# Substitutions in an antibody Fv against a Streptomyces flavin reductase family protein

Target, a flavin reductase family protein: MNTLISETVSTPAEVFAEAMSSLVSGVAAVTARTASGDPCGLLVSSICSYSAAPPSVLVAVDRSARSYDALLRAPEFGVHLLGADQQELARVFASRSDDKFGGRRWEWDGAVPRLAGSLVYLRCATSRIVEHGDHAVLIGEVASCGTAPGEPLVYFRRALDWRLDVG

Starting antibody Fv: VH: QVQLKESGPGLVAPSQSLSITCTVSGFSLTDNDVHWVRQPPGKGLEWLGVIYSEGDKDYNSALMSRVSISKDNSKSQVFLKMKSLQTDDTAMYYCARGIYEFQYYIYGMDYWGQGTSVTVSS VL: QAVVTQESALTTSPGETVTLTCRSSTGADGGINTANWVQEKPDHLFTGLIGGTAFRIPGVPARFSGSLIGDKAALTITGAQTEDEAIYFCALLYDDQWVFGGGTKLTVL

Numbering runs sequentially along each chain. Antibody residues are marked heavy or light, and unmarked residues belong to the target.

In the starting model, heavy CDR-H3 lay against the strand residues L43 and V44 and nearby S45, A94 and Y155, reaching F16 and A17 as well as D62, S64 and A65. Heavy CDR-H2 met the S95–D99 loop and R66. The light chain contacted the helix carrying E14 and A17, along with R63, R66, R96 and D134. All structures and binding outcomes here are computational estimates, and none was measured.

## Heavy D56S

Heavy D56, in CDR-H2, hydrogen bonded to S97 and to the backbone of D98 and D99. The serine mutant ranked better than the start and became the best design so far.

Serine kept the bonds to S97 and the D98 backbone, although the D99 bond and hydrogen bonds from heavy E54 and Y100 were lost. Removing a negative charge beside the target's aspartates probably outweighed those losses.

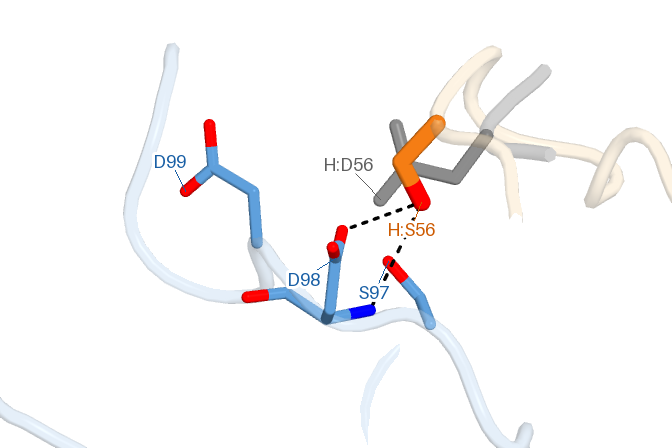
Heavy D56S is shown near S97, D98 and D99, with the old side chain gray, the new one orange and target residues blue. These views use one predicted model apiece and draw its polar contacts as dashes; the text goes by what most predictions agree on, which may be fewer bonds.

## Light N33E

Light N33, in CDR-L1, rested against D134. Glutamate here was predicted to diminish binding and was dropped.

It only grazed R63, S64 and D134, and heavy Y52 lost its hydrogen bond to R66. Placing a carboxylate near D134, with no salt bridge to R63 in return, was the likely cost.

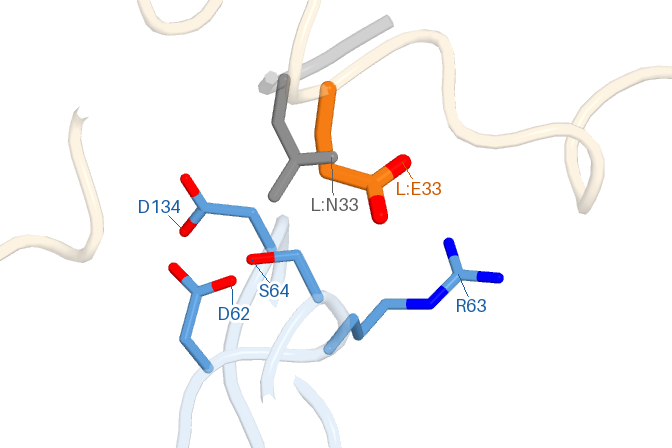
Light N33E is shown with target D62, R63, S64 and D134.

## Heavy E54G/Y105H

Heavy E54, in CDR-H2, touched V92 and hydrogen bonded to S97, while heavy Y105, in CDR-H3, covered L42, D62 and A65. The mutant ranked worse than the best design so far.

Glycine made no lasting contact, and histidine merely brushed L43. Either loss could have been responsible, and neither substitution was kept.

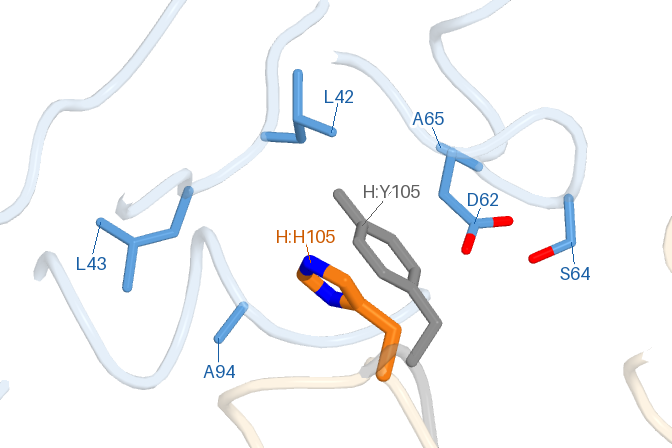
Heavy Y105H is shown with target L42, L43, D62, S64, A65 and A94.

## Heavy S56K and light R56N

Heavy S56 bonded to S97 and the D98 backbone, and light R56, in CDR-L2, formed a salt bridge with E14. Together the substitutions were predicted to destabilize the complex, so both were discarded.

Lysine gained a salt bridge to D99 but gave up serine's hydrogen bonds, and heavy E54 lost hold of S97. Asparagine still touched E14 without pairing with its charge. The new salt bridge apparently could not repay these combined losses.

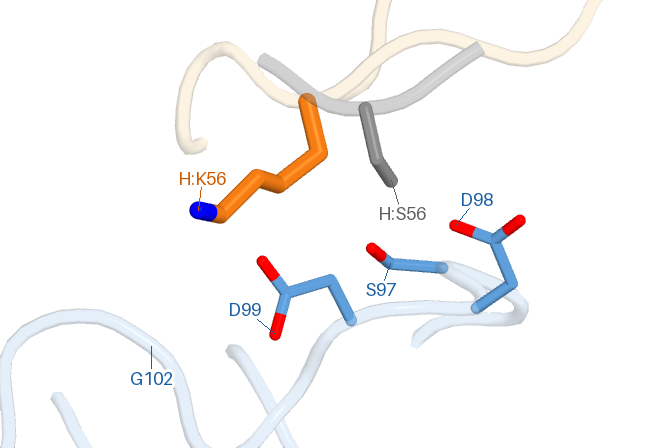
Heavy S56K is shown with target S97, D98, D99 and G102.

## Heavy Q103L/Y105H

In CDR-H3, heavy Q103 hydrogen bonded to Y155, and heavy Y105 lay over L42, D62 and A65. This pair was predicted to be harmful and was set aside.

Leucine traded the hydrogen bond for contact with M20, histidine retained only D62, and heavy E101 also lost its bond to Y155. Reduced coverage by the smaller ring may have contributed, though its effect was not isolated.

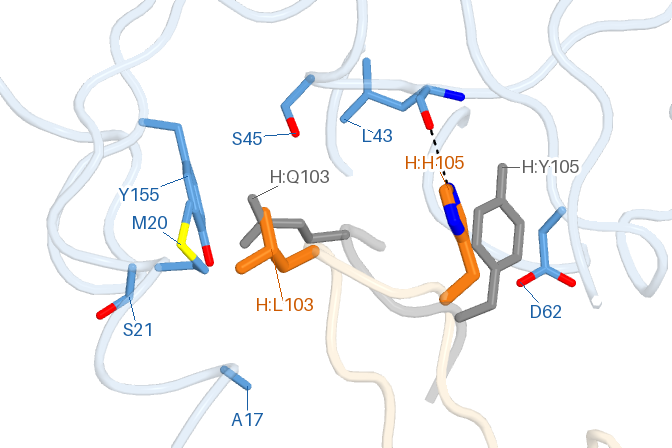
Heavy Q103L/Y105H is shown with target A17, M20, S21, L43, S45, D62 and Y155.

## Heavy E54S/Y100F

Heavy E54 contacted V92 and S97, and heavy Y100, in CDR-H3, sat against A94. The ranking was essentially unchanged, and the best design so far remained heavy D56S.

Serine preserved the S97 hydrogen bond, while phenylalanine spread across A94, S95 and R96. Neither the glutamate's charge nor the tyrosine's hydroxyl seemed essential, although opposing effects could have cancelled.

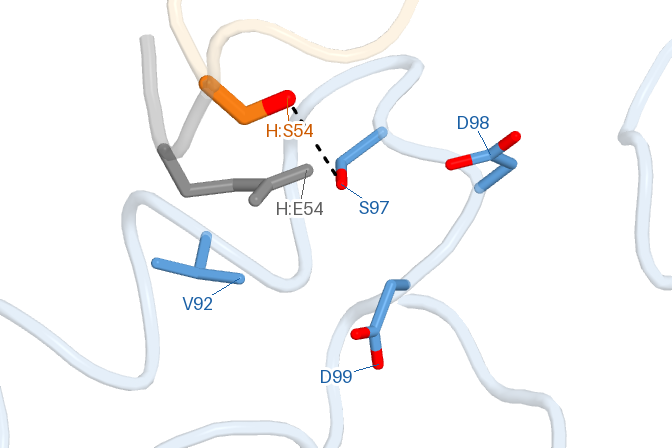
Heavy E54S is shown with target V92, S97, D98 and D99.

## Heavy Y105S and light F55N

Heavy Y105 covered L42, D62 and A65, and light F55, in CDR-L2, lay on the helix at A13 and A17. The mutant ranked worse and was not carried forward.

Serine reached only D62, and asparagine scarcely met the helix. Small polar side chains probably could not replace the broad surfaces of these rings, but the cost could not be divided between them.

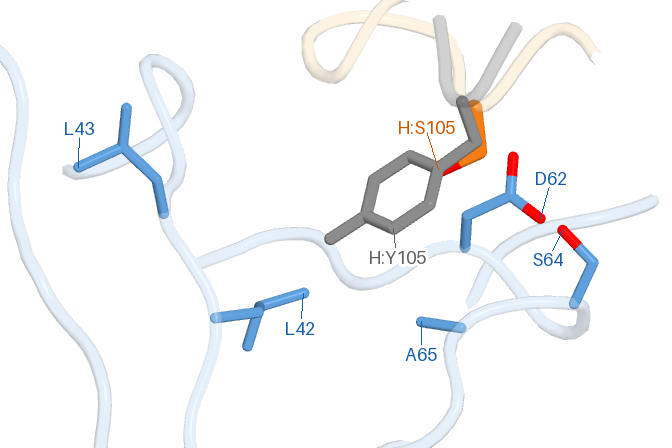
Heavy Y105S is shown with target L42, L43, D62, S64 and A65.

## Heavy S53L/Y107M

Heavy S53, in CDR-H2, had no stable target contact. Heavy Y107, in CDR-H3, touched S95 and R96 and hydrogen bonded to the A94 backbone. The pair was predicted to boost binding and joined heavy D56S in the best design so far.

Leucine settled against V92 and S95, while methionine kept only the R96 contact. New nonpolar packing at a previously unused position was a plausible source of the gain, though neither substitution was tested alone.

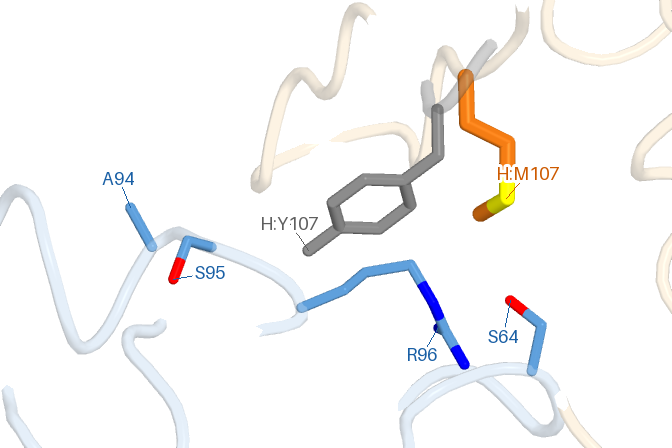
Heavy Y107M is shown with target S64, A94, S95 and R96.

## Heavy Q103G/M107Y

Heavy Q103 now hydrogen bonded to S45, and heavy M107 lay against R96. These substitutions were predicted to be harmless but brought no advantage, so they were not kept.

Glycine made only marginal contact with Y155, while tyrosine restored the A94 backbone bond. Heavy E101 exchanged its Y155 bond for a salt bridge with R158. Gains and losses may have balanced, or both positions may simply be tolerant.

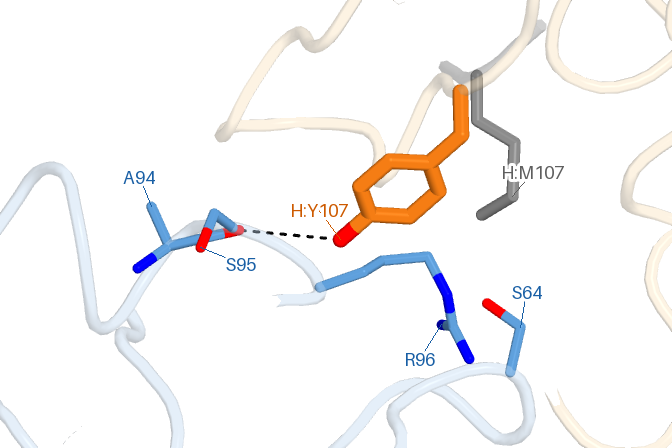
Heavy M107Y is shown with target S64, A94, S95 and R96.

## Heavy E54N and light A54L

Heavy E54 now lay against S97 and D99 and bonded to the backbone of D98 and D99. Light A54, in CDR-L2, only skimmed T11, A13 and E14. This mutant ranked better, and both substitutions entered the best design so far.

Asparagine touched V92 and hydrogen bonded to S97 and the D99 backbone, while leucine made firmer contact with A13. Less negative charge beside the acidic loop, fuller packing on the helix, or both could explain the result. The earlier heavy E54S mutant suggested that removing this charge was no guarantee of a gain.

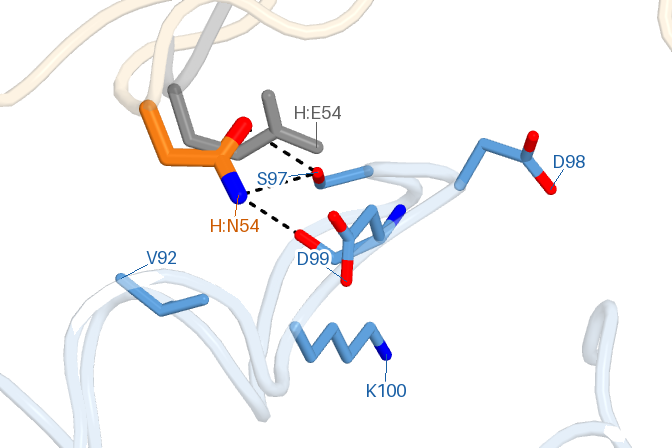
Heavy E54N is shown with target V92, S97, D98, D99 and K100.

## Heavy Y52F and light F55E

Heavy Y52, in CDR-H2, lay against R96 and S97 and hydrogen bonded to R66. Light F55 covered A13, E14 and A17. Predicted binding fell, and the mutant was dropped.

Phenylalanine retained the packing but lacked the hydroxyl for R66. Glutamate largely lost contact with the helix and brought a like charge near E14. Either change could have hurt.

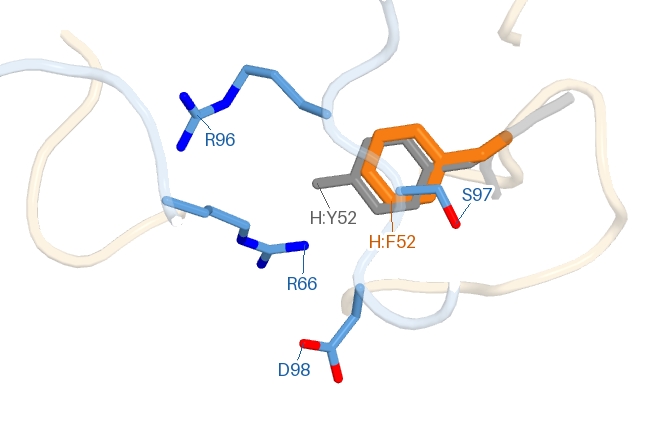
Heavy Y52F is shown with target R66, R96, S97 and D98.

## Heavy D58S/F102W

Heavy D58, in CDR-H2, formed a salt bridge with R66. Heavy F102, in CDR-H3, nestled among L43, V44, S45, A94 and Y155. The mutant ranked below the best design so far and was discarded.

Serine hardly reached R66. Tryptophan kept the phenylalanine's contacts and added V27, but heavy E101 lost its Y155 bond and heavy L53 and N54 lost V92. The missing salt bridge, displacement by the larger ring, or both may have been responsible.

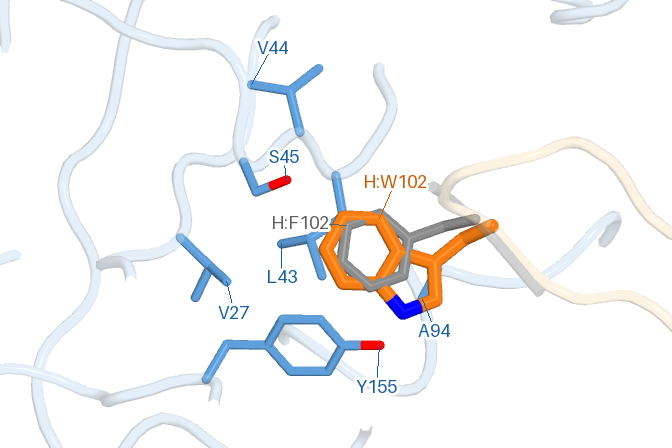
Heavy F102W is shown with target V27, L43, V44, S45, A94 and Y155.

## Heavy F102E

Here heavy F102, seated among L43, V44, S45, A94 and Y155, was changed alone. Glutamate was predicted to destabilize the complex and was not kept.

Only the A94 contact survived, and heavy Q103 lost its bond to S45. This largely nonpolar patch probably suited an aromatic ring better than a carboxylate, which is costly to strip of water.

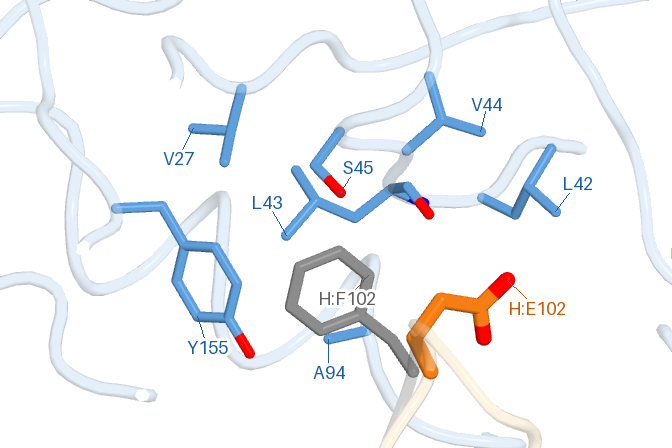
Heavy F102E is shown with target V27, L42, L43, V44, S45, A94 and Y155.

## Heavy Y105H and light F55D

Heavy Y105 rested on D62 and A65, and light F55 on A13, E14 and A17. The combination ranked worse, leaving the best design so far unchanged.

Histidine held only D62, and aspartate just grazed E14. Lost packing and repulsion from E14 were plausible causes, again inseparable.

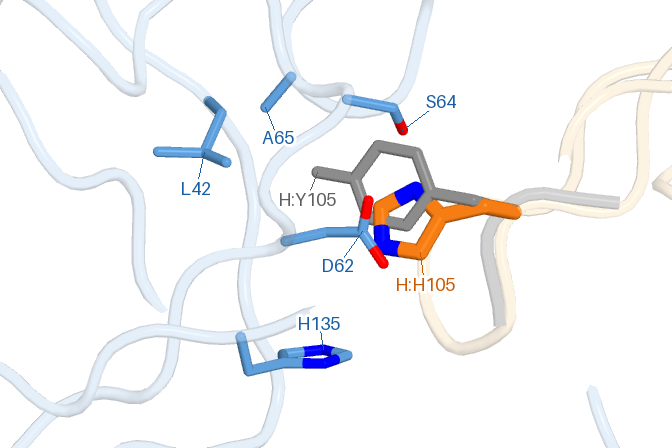
Heavy Y105H is shown with target L42, D62, S64, A65 and H135.

## The final design

The best design overall carried heavy S53L/E54N/D56S/Y107M and light A54L. It ranked far better than the start, and its interface was predicted with confidence.

Final sequence: VH: QVQLKESGPGLVAPSQSLSITCTVSGFSLTDNDVHWVRQPPGKGLEWLGVIYLNGSKDYNSALMSRVSISKDNSKSQVFLKMKSLQTDDTAMYYCARGIYEFQYYIMGMDYWGQGTSVTVSS VL: QAVVTQESALTTSPGETVTLTCRSSTGADGGINTANWVQEKPDHLFTGLIGGTLFRIPGVPARFSGSLIGDKAALTITGAQTEDEAIYFCALLYDDQWVFGGGTKLTVL

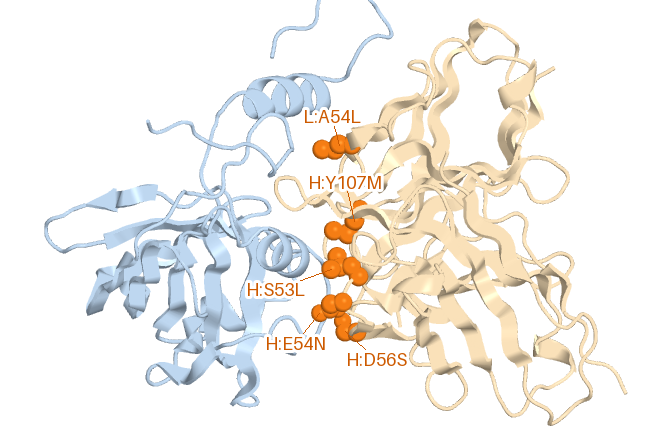
The final complex is shown with the target pale blue, the binder pale orange and the side chains that differ from the start as orange spheres.

## What this target wants from a binder

The predictions favored an aromatic ring at heavy 102 against L43, V44, A94 and Y155, with phenylalanine the best supported. They also favored keeping heavy Y105 over D62 and A65 and light F55 on the A13–A17 helix. Every mutant replacing either ranked worse, though always with a second substitution.

Along S97–D99, the models preferred compact, neutral hydrogen-bonding side chains: serine at heavy 56 and, less certainly, asparagine at heavy 54. Leucines at heavy 53 and light 54 added packing against V92 and A13, each within an improved pair. Heavy 103 and 107 appeared more tolerant.

The favored design retained heavy D58 and Y52 against R66, and light R56 against E14. Further salt bridges, never varied, joined heavy D31 to R91, light D29 to R63, and light D96 to R66 and R96. The predictions argued against acidic side chains at heavy 56, heavy 102, light 33 and probably light 55, and against giving up established packing or charge pairs.